# Designing a nanobody against a Listeria XRE family regulator

A histidine, able both to hydrogen-bond and to offer a flat ring to its neighbors, sits on a helix among the largely hydrophobic residues of this site. The target is an XRE family transcriptional regulator from Listeria, or possibly one domain of it, and the binder is a nanobody.

Target sequence: MYVDINGLKKKISEKNKSINNVADYLGIDRSTFYRKLQNGGLTFTIREVHKIVDGIPLSKKEATEIFLCKKSLKCDKQKLVKN

Starting nanobody: QVQLQESGGGLVQPGGSLRLSCAASGSISSESLVGWYRQAPGKQREPVAISLSGGLTLYAEPVKGRFTISRDNAQNKVYLQMNSLKPEDTAVYYCWLATYTISDSSWGQGTQVTVSS

Backbone model:
């Protein structure tokens, strides 16, 4: 499963929220949230995934684009950058 | 740890339907993320459908409106109802389960679906 991290960051900004706002909502500190984003979202807990969808919020279309990201050039570049 | 076994694949004509099943060796909690992926010959494995908690289901654009993911917690099973099948849906279909993190997930061994005119 690949997560569109850049798409997630874009939606956070478009909804007038900050990384701190989202980290607080998830119940984790900012540095922990940054590390999860840097790891391509692979260390998000399933509970955190549910909270992200509900709390930003993400529409069905937006959640599909972010969490059903194909193993494409876009998602592969994020994975390669992460490690 | 959790073992997954798919079944229900086969050969079907375009416009036909199939129902895939996935049996889990352990309990599937309501908080678990379950899904279906597929891999066509010569292509990379791609997501098809994911079921989240609260009844939320997400579908890849090519299958939206034709495929339905569901689960039966009493039987530890996950299903994929596939309607209006197209030749482009020909692939090996894999069941997928994540209980804790996205990366700590389990895969089934796959079931072949062939849509041929």
């Amino acid at each position: 499963m690949y997560v569109d991290i850049n798409g997630l960051k874009k939606k956070i900004s478009e909804k007038n929220k900050s990384i701190n706002n989202v980290a607080d909502y998830l119940g984790i500190d900012r540095s922990t949230f940054y590390r999860k984003l840097q790891n391509g979202g692979l260390t998000f807990t399933i509970r955190e995934v549910h909270k992200i969808v509900d709390g930003i919020p993400l529409s069905k279309k937006e959640a599909t684009e972010i969490f059903l990201c194909k193993k494409s050039l876009k998602c592969d570049k994020q994975k390669l950058v992460k490690n | 740890q959790v073992q997954l076994q798919e079944s229900g694949g086969g050969l079907v004509q375009p416009g036909g339907s199939l129902r895939l099943s996935c049996a889990a060796s352990g309990s599937i909690s309501s908080e678990s993320l379950v899904g279906w992926y597929r891999q066509a010959p010569g292509k990379q494995r791609e997501p098809v459908a994911i079921s989240l908690s609260g009844g939320l289901t997400l579908y890849a654009e090519p299958v939206k409106g034709r495929f339905t993911i569901s689960r039966d917690n009493a039987q530890n099973k996950v299903y994929l109802q596939m309607n209006s099948l197209k030749p482009e849906d020909t692939a090996v279909y894999y069941c997928w389960l994540a209980t804790y993190t996205i990366s700590d997930s389990s895969w089934g061994q796959g079931t072949q679906v062939t849509v041929s005119s």

Every structure and binding effect described here is inferred by computation, not observed. Residues are numbered sequentially along each chain, not by an antibody scheme. Each round mutates the best nanobody so far, called the reference, and is compared with it.

## Round 1: Y100->P

Q: In CDR3, Y100 makes a backbone-to-backbone hydrogen bond with target I46. What does proline do here?

A: Predicted affinity falls sharply, and the complex cannot be modelled reliably. Proline lacks an amide hydrogen and restricts the backbone, either of which could disrupt this pairing. The starting design remains the reference.

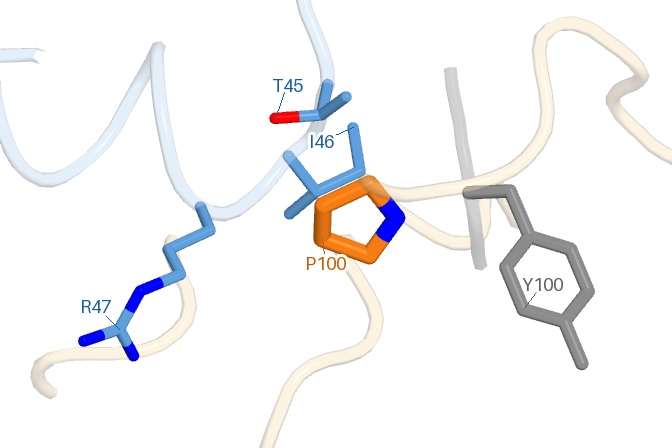
Y100->P near target T45, I46 and R47, with the old side chain gray, the new one orange and target residues blue. Here and below, any dashes link polar atoms that lie close in one sampled model; some don't hold up in repeat predictions, and the text doesn't count them.

## Round 2: E31->T

Q: E31 in CDR1 only grazes target I46, R47 and H50. Does a shorter, neutral threonine make a difference?

A: Predicted affinity is essentially unchanged, and the mutation is not kept. T31 still brushes I46 and H50, suggesting that the glutamate's charge contributes little despite the nearby arginine.

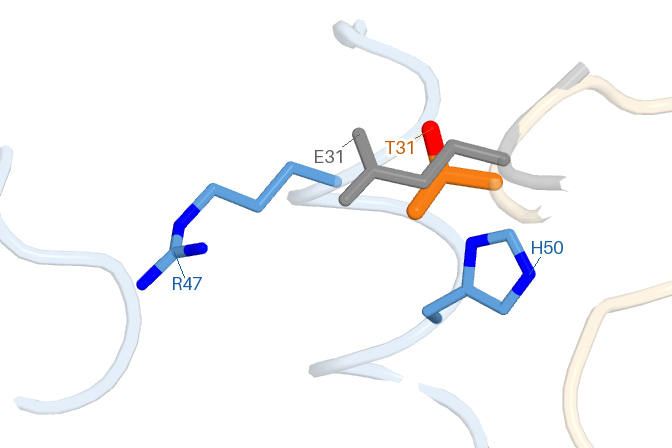
E31->T beside target R47 and H50.

## Round 3: L58->R

Q: L58 in CDR2 rests against target A63 and L68. How does a long, positively charged arginine fare?

A: It is computed to be unfavorable and is dropped. R58 lies against target L68 and K70, and the nanobody shifts. Despite some new contacts, framework E46 loses its salt bridge to K70, while framework P47 and Y37 leave target L68 and M1, respectively. Arginine probably suits this nonpolar patch poorly.

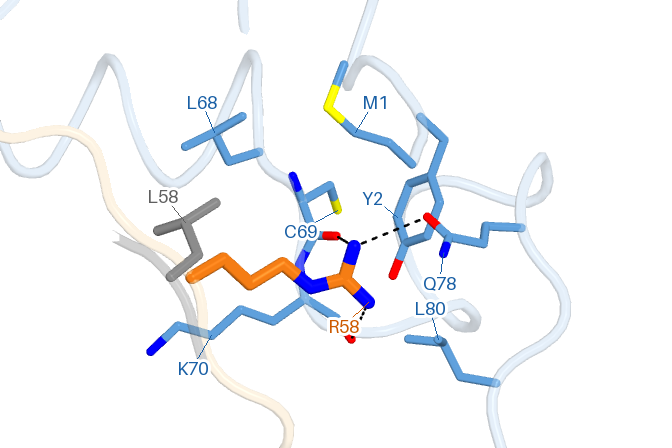
Overlay of L58->R near target M1, L68, C69 and K70.

## Round 4: S32->P

Q: S32 in CDR1 makes only glancing contact with target I46. What follows from placing proline there?

A: Predicted affinity falls, so serine stays. P32 grazes I46 just as before, and the contacts do not explain the loss. Proline may constrain the loop unhelpfully.

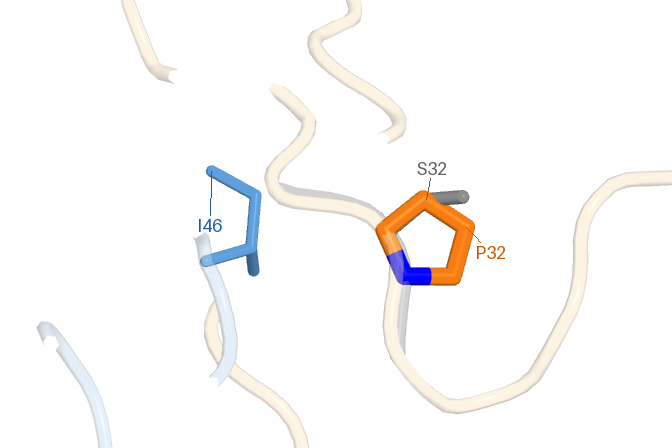
S32->P beside target I46.

## Round 5: L33->F and L52->W

Q: L33 in CDR1 contacts target M1 and I46, and L52 in CDR2 contacts target H50. What if both become aromatic?

A: The pair is computed to be unfavorable and is discarded. F33 meets target I46, V49, H50 and L68, while W52 reaches target V53, K60, A63 and L68. The nanobody moves, gaining hydrogen bonds through E31 and Y37 but losing, among other contacts, the salt bridge to target K70. The combined bulk may displace it, though neither mutation can be blamed alone.

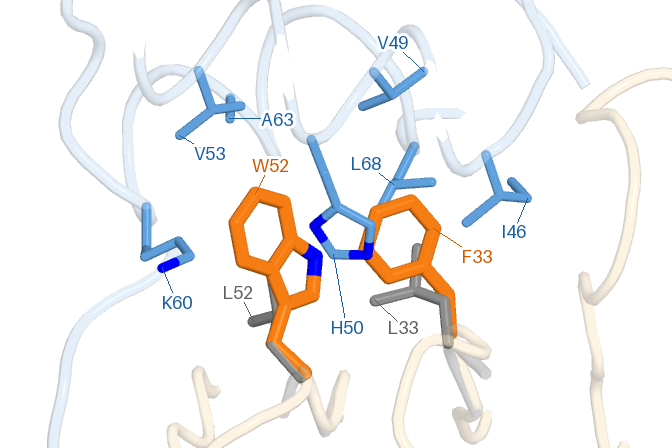
Overlay of L33->F and L52->W among target I46, V49, H50, V53, K60, A63 and L68.

## Round 6: L52->V and A98->P

Q: L52 leans on target H50, and A98 in CDR3 on target I46. What happens with valine and proline in their places?

A: Predicted affinity falls steeply, with no dependable binding geometry, and neither mutation is kept. Proline could distort CDR3, or valine could be too short to reach H50; the two effects are not separated.

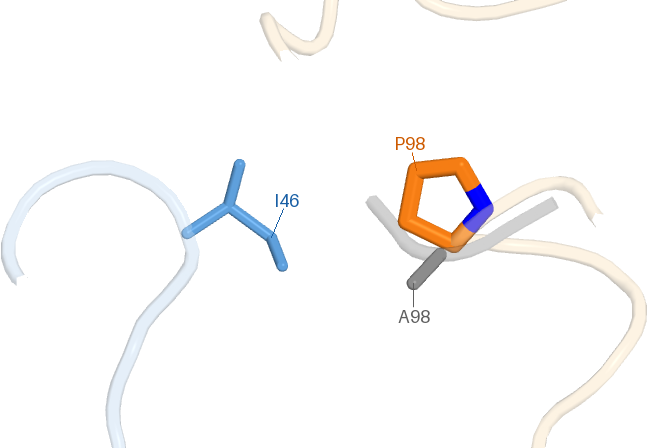
Overlay of A98->P beside target I46.

## Round 7: Y59->H

Q: Y59 in CDR2 lies at the margin, lightly touching target T64 and L68. How does the smaller histidine ring compare?

A: Predicted affinity rises, and this design becomes the reference. H59 makes the same faint contacts, and binder I50 loses its contact with target M1. Nothing in these contacts accounts for the gain.

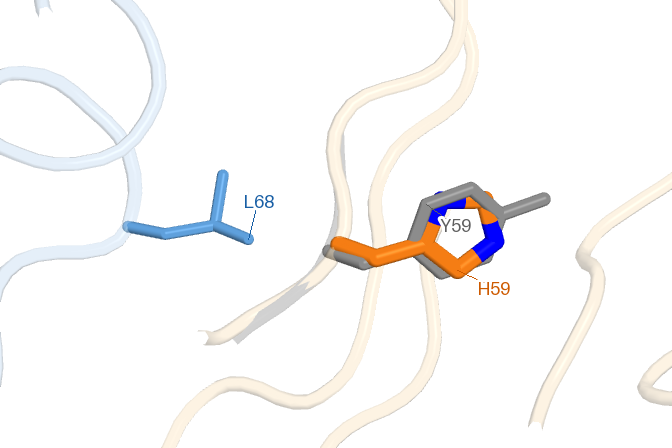
Y59->H beside target L68.

## Round 8: I102->F

Q: I102 in CDR3 nestles among target M1, L42 and V49, and its backbone hydrogen-bonds to that of target F44. What does phenylalanine do in this hollow?

A: It is computed to be strongly unfavorable, leaving no trustworthy model of the complex. The ring is hydrophobic but probably too bulky for a spot where the backbone is also held in place. Isoleucine stays.

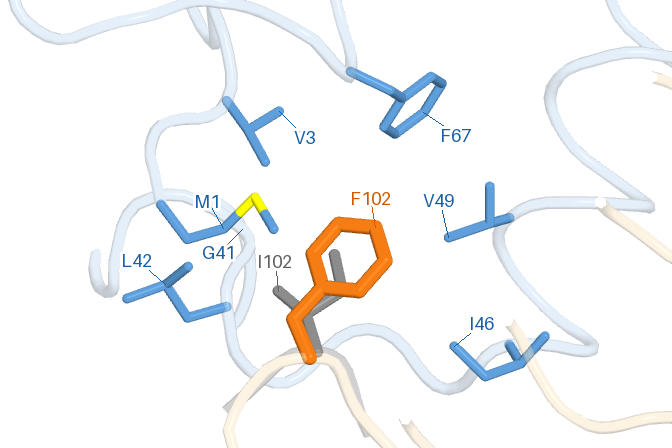
I102->F among target M1, V3, G41, L42, I46, V49 and F67.

## Round 9: L58->N

Q: In the current reference, L58 lies against target K60, A63 and L68. What comes of asparagine, similar in size but polar?

A: Predicted affinity falls by a large margin, so leucine is retained. N58 hydrogen-bonds to target T64 but gives up the leucine's packing. The nanobody shifts, again losing the K70 salt bridge and P47's contact with target L68, and a backbone hydrogen bond to target H50 passes from S53 to E31. The new polar contact apparently cannot replace the nonpolar fit.

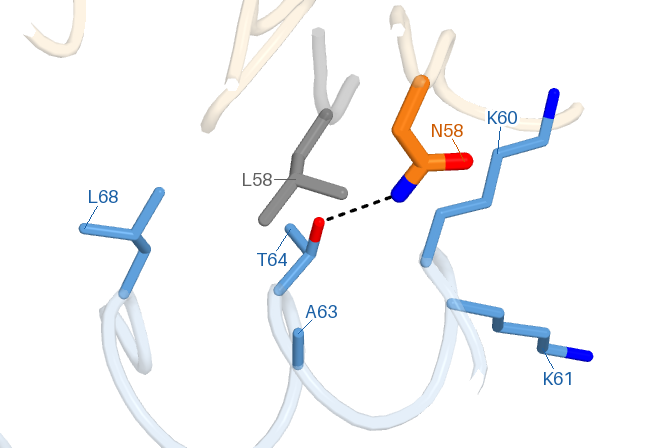
L58->N near target K60, K61, A63, T64 and L68.

## Round 10: I102->V

Q: I102 fills the space between target M1, L42 and V49. What is the effect of trimming it to valine?

A: Predicted affinity holds about level, and the reference stands. V102 no longer rests against V49, but it contacts target M1, L42 and F44 and keeps the backbone bond. The hollow seems to accept a slightly smaller branched side chain.

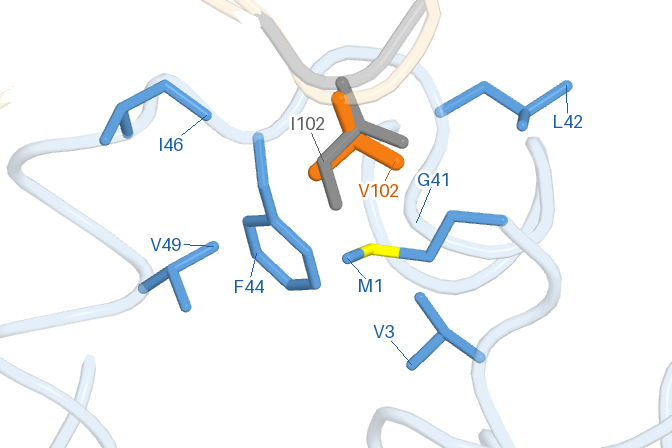
I102->V among target M1, V3, L42, F44, I46 and V49.

## Round 11: L58->F

Q: Phenylalanine is nonpolar, like the L58 that contacts target K60, A63 and L68. How does that exchange turn out?

A: It is computed to be highly unfavorable and is set aside. F58 lies against target T64 instead, and the K70 salt bridge and P47's contact with target L68 disappear once more. With arginine and asparagine also losing ground, leucine's shape appears to matter along with its hydrophobicity.

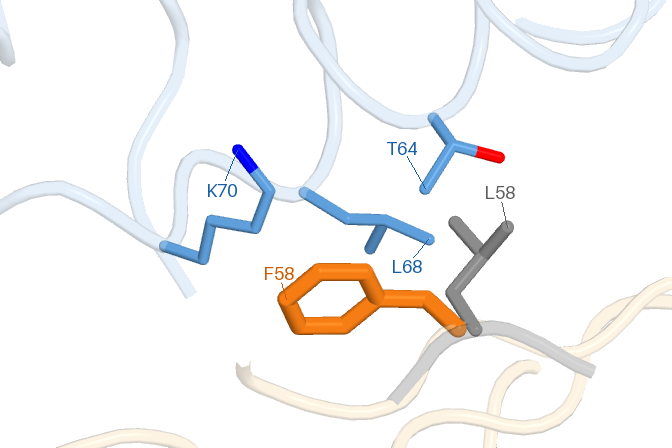
Overlay of L58->F near target T64, L68 and K70.

## Round 12: I50->W and I102->H

Q: I50 in CDR2 contacts target L68, while I102 sits among target M1, L42 and V49. What do tryptophan and histidine, respectively, bring?

A: Predicted affinity falls drastically, no credible placement emerges, and both are dropped. A polar ring at 102 plausibly fits poorly, in line with round 8, but tryptophan could also crowd L68.

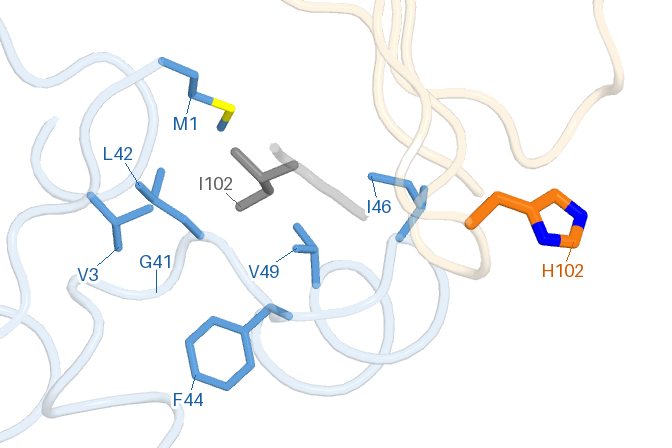
Overlay of I102->H among target M1, V3, L42, F44, I46 and V49.

## Round 13: H59->Y and T101->S

Q: H59 skims target T64 and L68, and T101 in CDR3 lies along target T43, F44 and T45. What if tyrosine returns and the threonine becomes serine?

A: The combination is computed to be unfavorable, leaving the reference as it was. Y59 still skims the same residues, S101 only brushes the target from L42 to I46, and binder P47 and L58 lose target K70 and K60, respectively. The missing methyl may loosen packing, but undoing round 7 could explain the loss by itself.

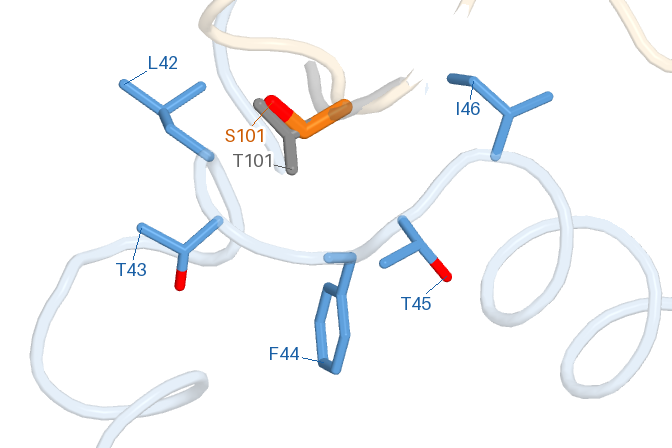
T101->S along target L42, T43, F44, T45 and I46.

## Round 14: S32->F

Q: S32 is only just in contact with target I46. What does a large aromatic side chain change?

A: The change is computed to be about neutral and is not adopted. F32 gets no firmer hold on I46. This position seems to tolerate bulk, which suggests that proline's cost came from the backbone.

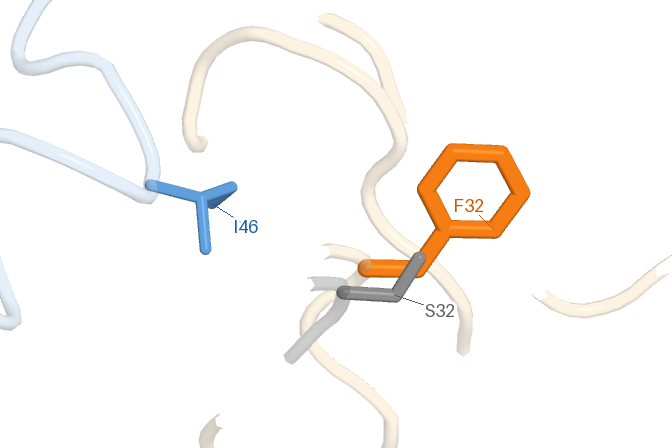
S32->F beside target I46.

## Round 15: E31->M and S53->G

Q: E31 grazes target I46, R47 and H50, while S53 in CDR2 rests on H50 and hydrogen-bonds to it, including through the backbone. What happens with methionine at 31 and glycine at 53?

A: Together they are computed to be favorable, and both enter the reference. M31 now lies against H50 and makes a backbone hydrogen bond to it, whereas G53 hardly reaches it; Y100 also loses a contact with target T45. Removing the serine may let CDR1 take over the histidine, but neither mutation is tested alone.

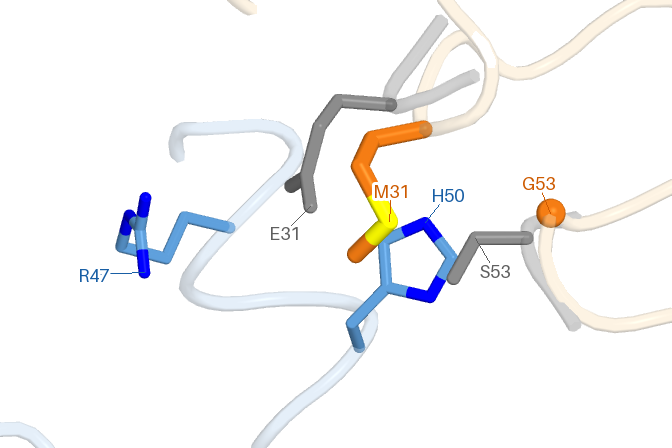
E31->M and S53->G near target R47 and H50.

## Round 16: G53->L and T101->R

Q: G53 now scarcely meets target H50, and T101 contacts target F44 and T45. How do the larger leucine and arginine fare in these places?

A: Predicted affinity falls, and neither is carried forward. L53 contacts H50 and makes a backbone hydrogen bond to it, while M31 loses its own. R101 spans target T43 to T45, and Y100 regains T45. Positions 31 and 53 may compete for the histidine, although the arginine could equally be responsible.

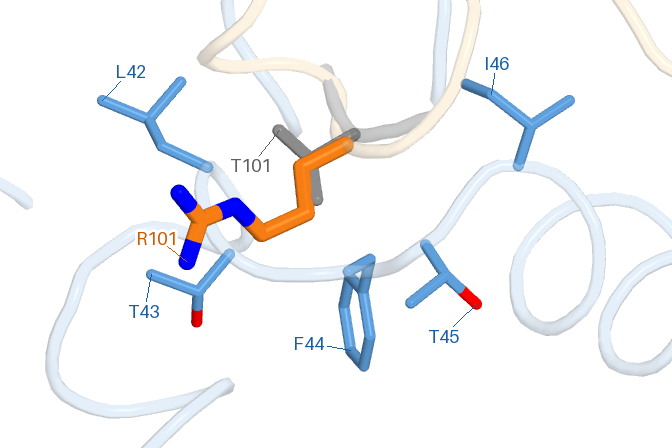
T101->R along target L42, T43, F44, T45 and I46.

## Round 17: L52->F and Y100->E

Q: L52 now only skims target V49, H50 and V53, and Y100 has its backbone bond to target I46. What results from phenylalanine at 52 and glutamate at 100?

A: Predicted affinity rises, and this becomes the reference. F52 settles against all of those helix residues, and E100 preserves the backbone bond. The ring plausibly fills space that leucine leaves open, though glutamate's share of the gain is unknown.

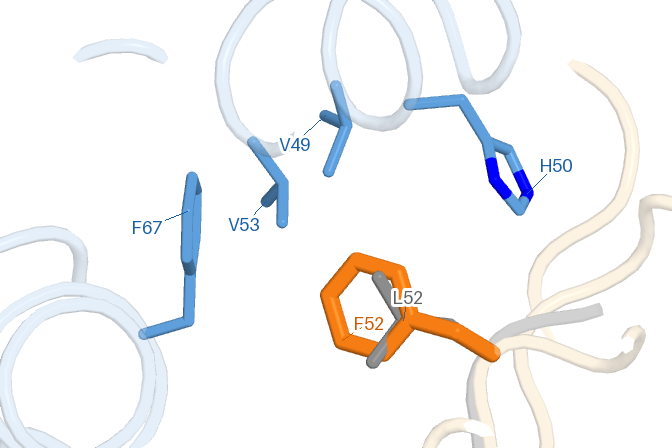
L52->F beside target V49, H50, V53 and F67.

## The resulting design

The best design overall comes from round 17 and carries E31->M, L52->F, S53->G, Y59->H and Y100->E. Its predicted affinity is far above that of the start, and its interface is modelled with confidence.

Final nanobody: QVQLQESGGGLVQPGGSLRLSCAASGSISSMSLVGWYRQAPGKQREPVAISFGGGLTLHAEPVKGRFTISRDNAQNKVYLQMNSLKPEDTAVYYCWLATETISDSSWGQGTQVTVSS

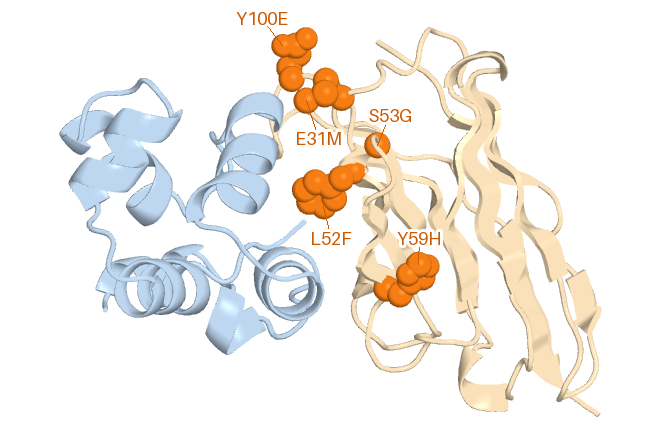
The final complex, with the target pale blue, the nanobody pale orange and side chains that differ from the start as orange spheres.

## What this target wants

The predictions favor a CDR3 whose backbone pairs with target I46, F44 and L42 through binder positions 100, 102 and 103. Position 100 can carry tyrosine or glutamate, while 102 prefers a compact, branched hydrophobic residue, isoleucine or valine. Threonine remains at 101, though its alternatives appear only in pairs.

Around target H50, the predictions favor methionine at binder 31 together with glycine at 53, and phenylalanine at 52 as tested alongside E100. Near target A63 and L68, they favor leucine at binder 58: every replacement costs the salt bridge from framework E46 to target K70 and the contact of framework P47 with target L68. Histidine is preferred to tyrosine at 59, for unclear reasons.

The computed outcomes argue against proline at binder 32 or 100, rings at 102, and arginine, asparagine or phenylalanine at 58. They also caution against enlarging 33 and 52 together, as new contacts may not repay a displaced nanobody.